Designing an antibody Fv against a HicA family toxin

How does a binder grip a surface where lysine, arginine and glutamate sit among histidines, valines and an exposed phenylalanine? Charged groups give up water reluctantly unless offered a partner, while nonpolar ones need a close fit. That is the problem posed by the helices, strands and loops of this site on a bacterial HicA family toxin, from a type II toxin-antitoxin system.

Target: MRSYSSREVIKILKADGWYEVHCVGDHHQFKHPTKKGRVTVPHPVKDVTQFVLKHISEQSGIVFT

Starting Fv: VH: QVQLQQSGPELVRPGVSVKISCKGSGYNFKNSGMHWVKQSHAESLEWIGVIYPIDRDANYNQKFKDKATMTVDISSSTAYLELARLTSEDSAIYYCARLSSGTGGGDYWGQGTLVTVSS VL: DIVMTQTPKFLLVSAGDKVTITCKASQSILDELTWYQQKPGQSPKLLIYYASERAAGVPDRFTGSGYGTDFTFTISTVQAEDLAVYFCQQYMSGRITFGGGTKVEIK

A model of the two together, with the target as the first chain:
Amino acid sequence: MRSYSSREVIKILKADGWYEVHCVGDHHQFKHPTKKGRVTVPHPVKDVTQFVLKHISEQSGIVFT
Amino acid sequence: QVQLQQSGPELVRPGVSVKISCKGSGYNFKNSGMHWVKQSHAESLEWIGVIYPIDRDANYNQKFKDKATMTVDISSSTAYLELARLTSEDSAIYYCARLSSGTGGGDYWGQGTLVTVSS
Amino acid sequence: DIVMTQTPKFLLVSAGDKVTITCKASQSILDELTWYQQKPGQSPKLLIYYASERAAGVPDRFTGSGYGTDFTFTISTVQAEDLAVYFCQQYMSGRITFGGGTKVEIK
Repeated sequence: MRSYSSREVIKILKADGWYEVHCVGDHHQFKHPTKKGRVTVPHPVKDVTQFVLKHISEQSGIVFT
Repeated sequence: QVQLQQSGPELVRPGVSVKISCKGSGYNFKNSGMHWVKQSHAESLEWIGVIYPIDRDANYNQKFKDKATMTVDISSSTAYLELARLTSEDSAIYYCARLSSGTGGGDYWGQGTLVTVSS
Repeated sequence: DIVMTQTPKFLLVSAGDKVTITCKASQSILDELTWYQQKPGQSPKLLIYYASERAAGVPDRFTGSGYGTDFTFTISTVQAEDLAVYFCQQYMSGRITFGGGTKVEIK
């Protein structure tokens, strides 16, 4: 499983329709017009850890490979 | 419909190991983390950890790192919790759970497995 | 890990009373906090996620609020079926800790 930067993760989220609604410190929260919940991304981060990436994957429904 | 079915109760002596199973159905087992939670009494829930079936990566609460081993068998959609060198302090109800935190409230819990360690 | 301090530990109330339970996080968890209800003999049931959003089918008398470190859960008019232990849970970054629980009994 390759590593992703937070910039790459945010780009993928935006392509799926997620938009930023809040930012506190380095934590950026996103909402989706038709999906429930929020996605939280630490940014900027050069390499998002595999554990955090799996958490983002569960929040967003996006598969990162 | 999502279901998590756990193995039955265990009555064991101190010093042995036990392995609990949790079979998931009604969802894509490979793509969701499986959490394990210990309940020692009505007012004590402790997170043991989460295992991700897609790559079998497990992340443990440090308290349980030397006690618990989480594994999965993707072909049978089953997660396992192994508890080693049991003592009376390991007597508890153990839950598996698919916790969909942040996805709109799709949490699913197994029925719990009672482990009793007798002297 | 993030410590969740939940108070009070026990409430004995009458039907129709307002119940208030608080959780304090040892560091900011934004709004990534869940409230569970556990009735005797049952698995935990999700009531509130993202601190304030009710899960499907959860009655309006259950509300949550808070952001950062201080969180509040309220039952506006408690009913007999609300007898349970209530837990907060943080899930920030995918690691989980629970509050110590609040047992609510109805007299």

All structures and binding outcomes here are computed, and none has been measured. Binder residues carry H: or L: for the heavy or light chain and are numbered sequentially along each, while unprefixed residues belong to the target. Each trial is compared with the parent, the best design so far.

1. How would H:I54→R change the interaction with the target? It is predicted to make little difference. This CDR-H2 isoleucine only grazes K54, and arginine finds no lasting partner, so little seems to be at stake. The parent stays.

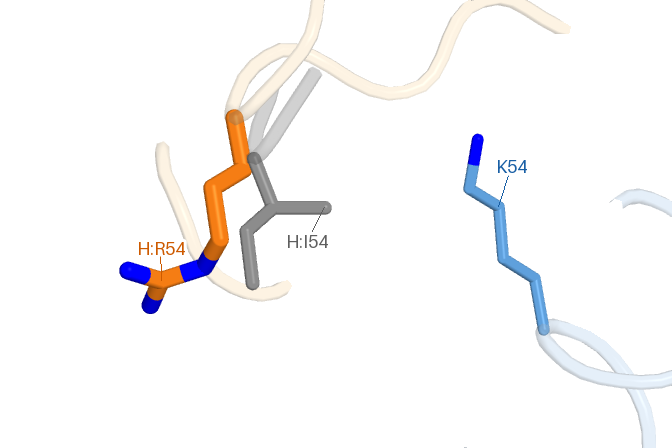
H:I54→R near K54, with the old side chain gray, the new one orange and target residues blue. Each close-up shows one of several predicted models, with close polar atoms joined by dashes; some don't hold up in repeat predictions, and the text doesn't count them.

2. What is the verdict on H:D57→K: help, hindrance or neither? A hindrance to predicted binding. The CDR-H2 aspartate lies against K54 and forms a salt bridge with it, whereas the variant cannot be placed reliably. Setting one positive charge against another is the likely trouble, and we keep the aspartate.

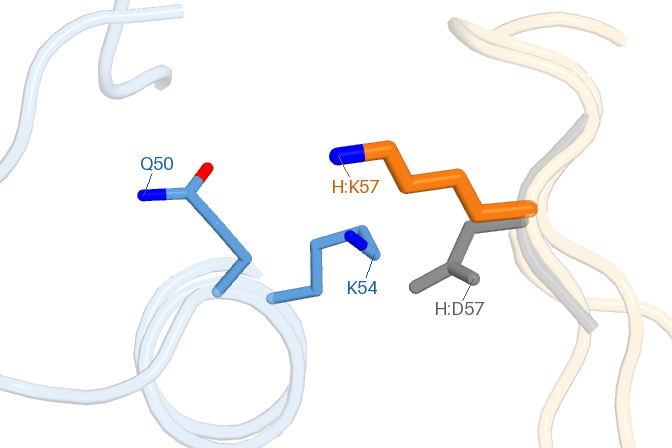
H:D57→K laid onto the parent's pose, with Q50 and K54.

3. If we swap in L:D31→W, does the binder hold on any differently? Yes, its modelled hold weakens. In CDR-L1, the aspartate hydrogen-bonds to Q29 and pairs with the charge of R38. The variant's position is uncertain, but a bulky, neutral indole could hardly do both jobs. The mutation is dropped.

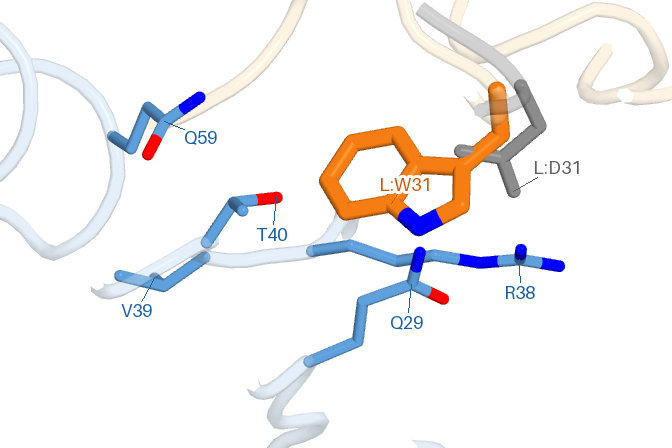
L:D31→W with Q29, R38, V39, T40 and Q59.

4. Does H:G33→T leave the binder better or worse than the parent? Worse, by prediction. This CDR-H1 glycine hydrogen-bonds to E58 through its backbone, and no dependable structure emerges with threonine. A branched side chain may crowd that close approach, so glycine stays.

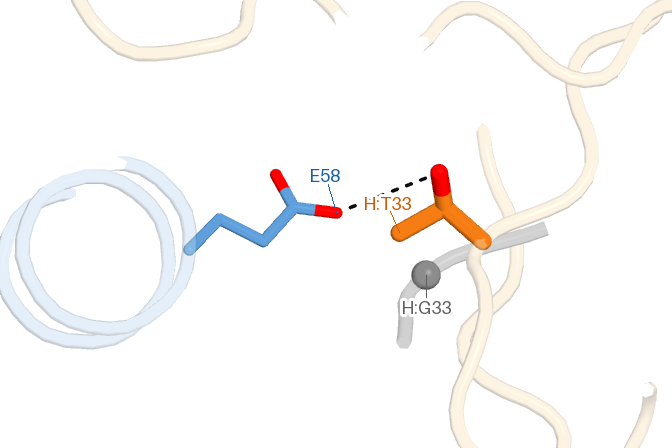
H:G33→T beside E58.

5. What would H:Y52→W + L:D31→F do to the interaction? They are expected to weaken it. The CDR-H2 tyrosine rests on F51, K54 and E58, and the aspartate engages Q29 and R38. How the variant sits is unresolved. Losing the acid again may suffice, as in trial 3, so we cannot judge the tryptophan separately. Neither is kept.

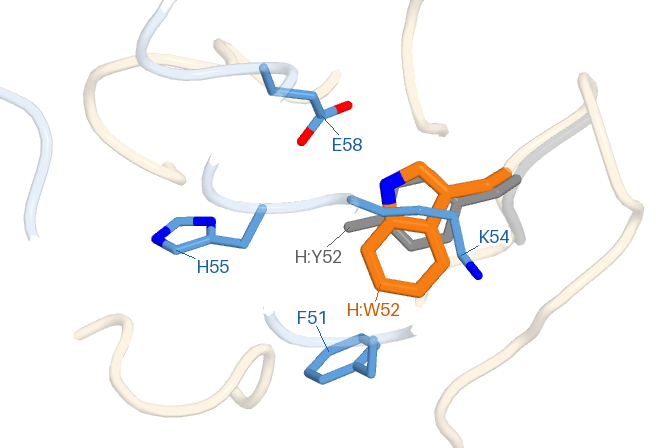
H:Y52→W laid onto the parent's pose, with F51, K54, H55 and E58.

6. Is L:S93→Q a help, a hindrance or neither? A help to predicted binding. The short CDR-L3 serine only brushes F51 and H55, while glutamine reaches H27 and P42 and settles against them. Its length probably fills unused space, with an amide suited to partly polar surroundings. L:D31 also gains packing on R38. This becomes the parent.

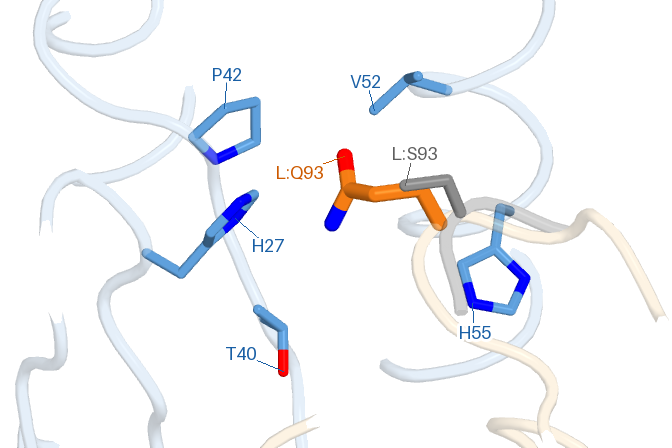
L:S93→Q with H27, T40, P42, V52 and H55.

7. With H:Y52→K + L:R95→Y, does the grip change? Yes, it is computed to be far weaker. In this parent H:Y52 adds a hydrogen bond to E58 to its packing, and L:R95 of CDR-L3 leans on F51. The variant has no trustworthy placement. Both mutations alter the cover over F51, and lysine brings positive charge near K54, but their shares cannot be separated. Both are discarded.

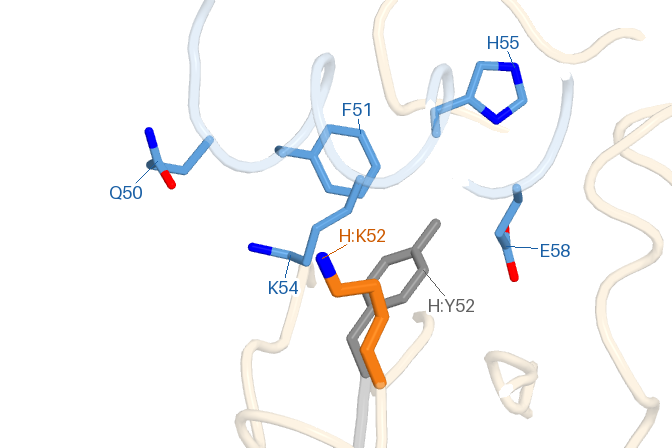
H:Y52→K laid onto the parent's pose, with Q50, F51, K54, H55 and E58.

8. Where does H:G102→I + L:L30→Y leave us relative to the parent? With far worse predicted binding. The CDR-H3 glycine skims R38 and Q59, and the CDR-L1 leucine makes a nonpolar contact with V24. Either larger replacement might crowd the site, though the variant's structure is too uncertain to tell. The parent stands.

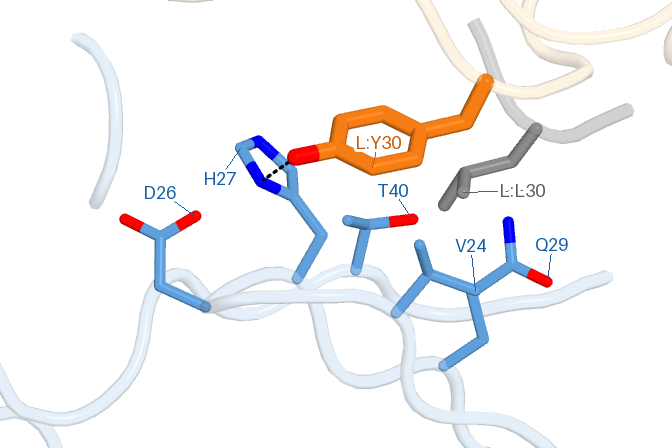
L:L30→Y with V24, D26, H27, Q29 and T40.

9. How would L:E32→S affect the interaction? It is predicted to weaken it greatly. This CDR-L1 glutamate hydrogen-bonds to T40, and with serine the binder finds no convincing position. Serine can form hydrogen bonds too, but it is uncharged and probably too short here. Glutamate stays.

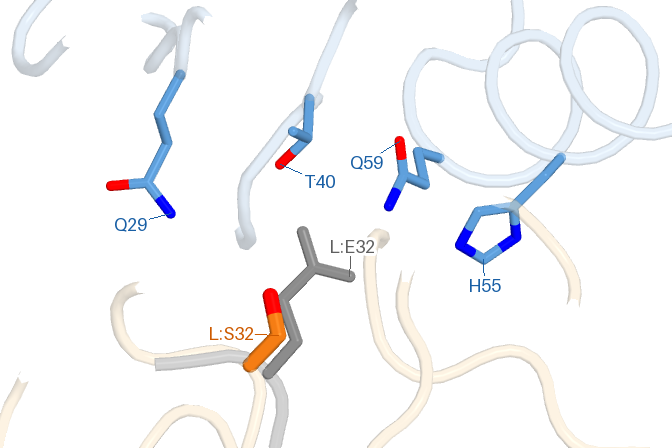
L:E32→S with Q29, T40, H55 and Q59.

10. And the verdict on H:S101→R + L:Y91→D? Together they help predicted binding. Both original residues, in CDR-H3 and CDR-L3 respectively, barely reach H55. Arginine makes no steady target contact, while L:D91 forms a backbone hydrogen bond to H55. Elsewhere L:E32 bonds to Q59, L:Y67 bonds to Q29 and L:L30 meets T40, although CDR-H2 loses its hydrogen bond from H:Y52 to E58 and some packing on K54. This suggests a shift in how the binder sits, which we cannot credit to either mutation alone. Both enter the parent.

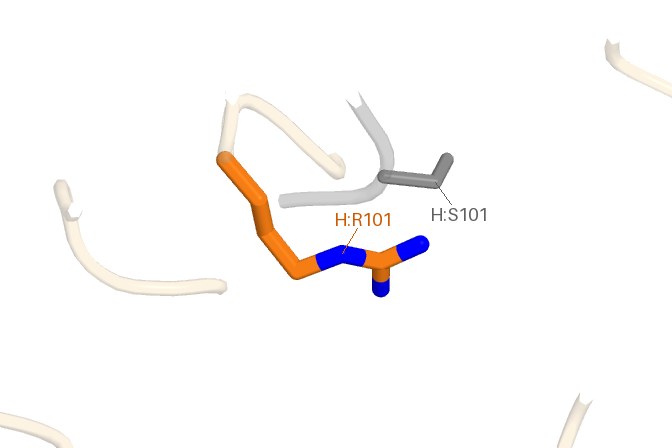
H:S101→R, with the old binder laid onto the new pose and no target residue close enough to draw.

11. If we introduce H:G104→T + L:D91→V, does the binder hold differently? Yes, far less well in the prediction. The CDR-H3 glycine is just within reach of K36, and L:D91 has its backbone bond to H55. No reliable arrangement is found for the variant. Either branched residue might distort its loop, and neither is carried forward.

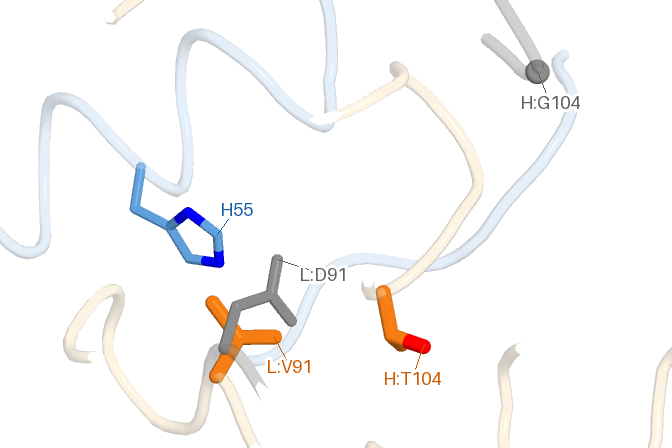
L:D91→V + H:G104→T, with H55.

12. Does L:Y50→H bind better or worse than the parent? Worse, as modelled. Both rings at this CDR-L2 position lie against G37 and R38, but only tyrosine hydrogen-bonds to the R38 backbone. Histidine presumably lacks the reach. L:Q93 also loses contact with V52, and we retain tyrosine.

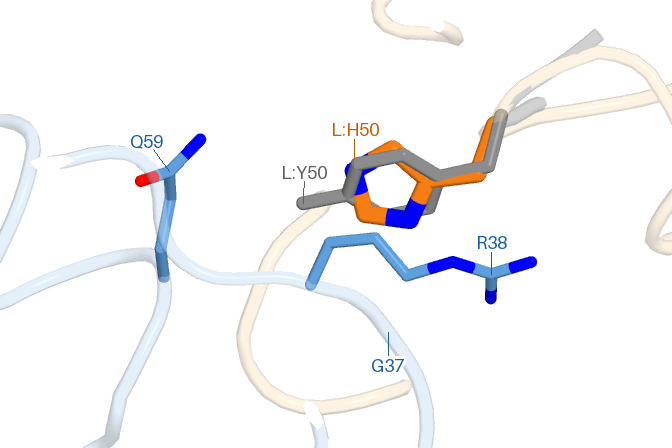
L:Y50→H with G37, R38 and Q59.

13. How would H:D55→Y change the interaction? It is predicted to strengthen it greatly. The CDR-H2 aspartate offers a salt bridge to K54. Tyrosine gives that up, but spreads across M1, K54, S57 and V63 and hydrogen-bonds to S57 and the F64 backbone. H:D57 keeps its own bridge to K54, which may make the trade affordable. Around F51, H:W47 and H:N59 gain contacts as H:V50 and H:Y52 lose theirs. This is the new parent.

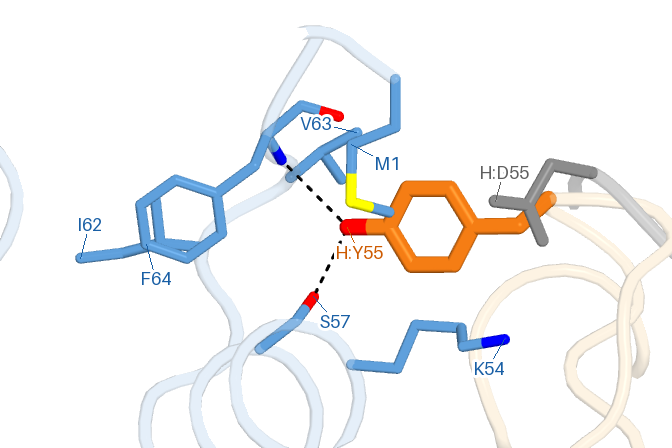
H:D55→Y, with the old binder laid onto the new pose, beside M1, K54, S57, I62, V63 and F64.

14. Does L:E32→W help, hinder or do neither? It hinders predicted binding. Tryptophan still hydrogen-bonds to T40 and adds packing on R38. However, L:D31 loses its bond to Q29, L:Y50 its contact with G37, and L:E53 its salt bridge to R38. The indole seems to unsettle its neighbors and, like serine, removes a negative charge near R38. We keep glutamate.

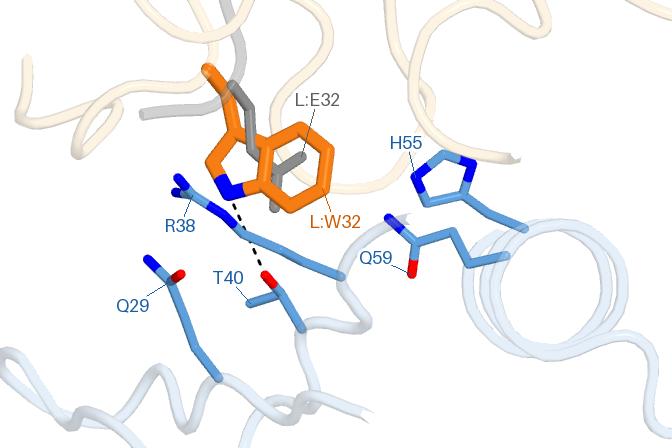
L:E32→W with Q29, R38, T40, H55 and Q59.

15. With H:T103→Q swapped in, is the hold any different? Not really, in the prediction. The CDR-H3 threonine lightly touches K36, G37, E58 and Q59, while glutamine rests on K36 and hydrogen-bonds to its backbone. Those new contacts do not explain the unchanged outcome. The parent stays.

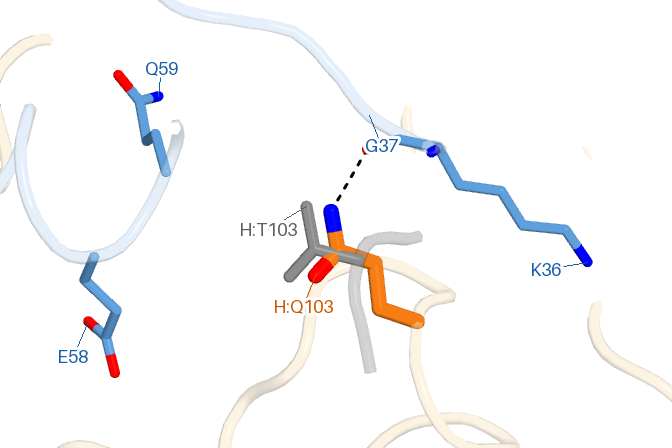
H:T103→Q with K36, G37, E58 and Q59.

16. Is the binder better or worse after L:L30→K + L:R95→Y? Far worse, by prediction. Lysine trades leucine's packing on V24 for contact with H27 and backbone hydrogen bonds to V24 and H27. Tyrosine lies on F51, as arginine does. The contacts alone do not account for so large a drop. L:R95→Y also features in trial 7, but is never tested alone. Neither mutation is kept.

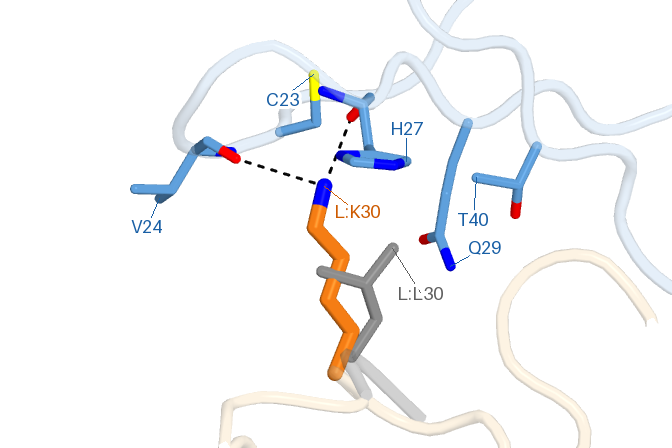
L:L30→K with C23, V24, H27, Q29 and T40.

17. What would H:Y55→L do to the interaction? It is expected to weaken it greatly. Leucine touches M1, Q50 and K54, but lacks tyrosine's packing on S57 and V63 and both its hydrogen bonds. H:D57 loses its salt bridge to K54, and the contacts around F51 rearrange. Since aspartate and leucine both fall well short, the position seems to reward a long ring with a polar tip. Tyrosine stays.

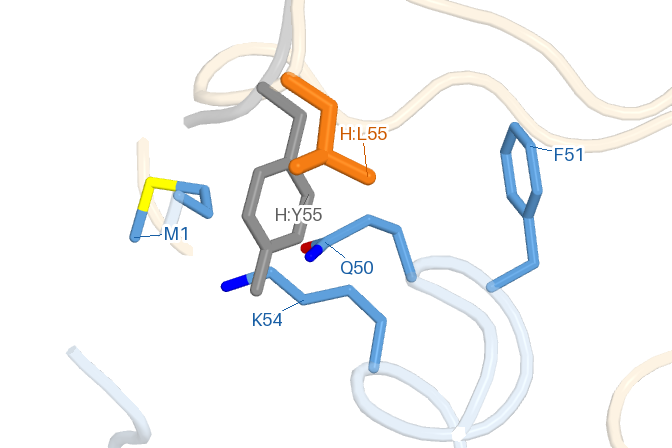
H:Y55→L, with the old binder laid onto the new pose, beside M1, Q50, F51 and K54.

The best design is that of trial 13, carrying H:D55→Y + H:S101→R + L:Y91→D + L:S93→Q. It has a confidently modelled interface and is predicted to bind far better than the starting Fv.

Final Fv: VH: QVQLQQSGPELVRPGVSVKISCKGSGYNFKNSGMHWVKQSHAESLEWIGVIYPIYRDANYNQKFKDKATMTVDISSSTAYLELARLTSEDSAIYYCARLSRGTGGGDYWGQGTLVTVSS VL: DIVMTQTPKFLLVSAGDKVTITCKASQSILDELTWYQQKPGQSPKLLIYYASERAAGVPDRFTGSGYGTDFTFTISTVQAEDLAVYFCQQDMQGRITFGGGTKVEIK

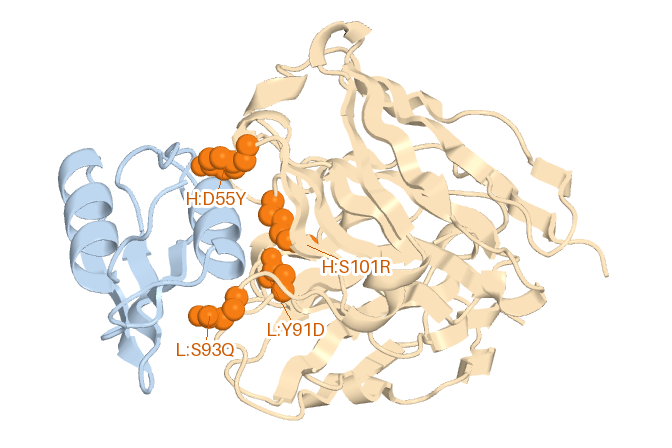
The final complex, with the target pale blue, the binder pale orange and side chains that differ from the start as orange spheres.

So what does this target want? Along its helix, the predictions favor tyrosine at H:55, packing from M1 to V63 and bonding to S57 and F64, with an acid at H:57 for K54. H:Y52 covers K54 and E58, while H:W47, H:N59 and L:R95 surround F51.

On the strands and the R38 loop, they favor an acidic patch of L:D31, L:E32 and L:E53, with tyrosine at L:50 to reach the R38 backbone. Glutamine suits L:93, spanning H27, P42 and V52, and L:L30 supplies a nonpolar partner for V24. H:R101 and L:D91 are supported only as a pair.

The predictions argue against a positive charge at H:57, threonine in place of H:G33, and aromatic rings in place of the CDR-L1 acids. Evidence against enlarging the CDR-H3 glycines or replacing H:Y52, L:L30 or L:R95 comes only from paired mutations, so it calls for caution without settling any one position.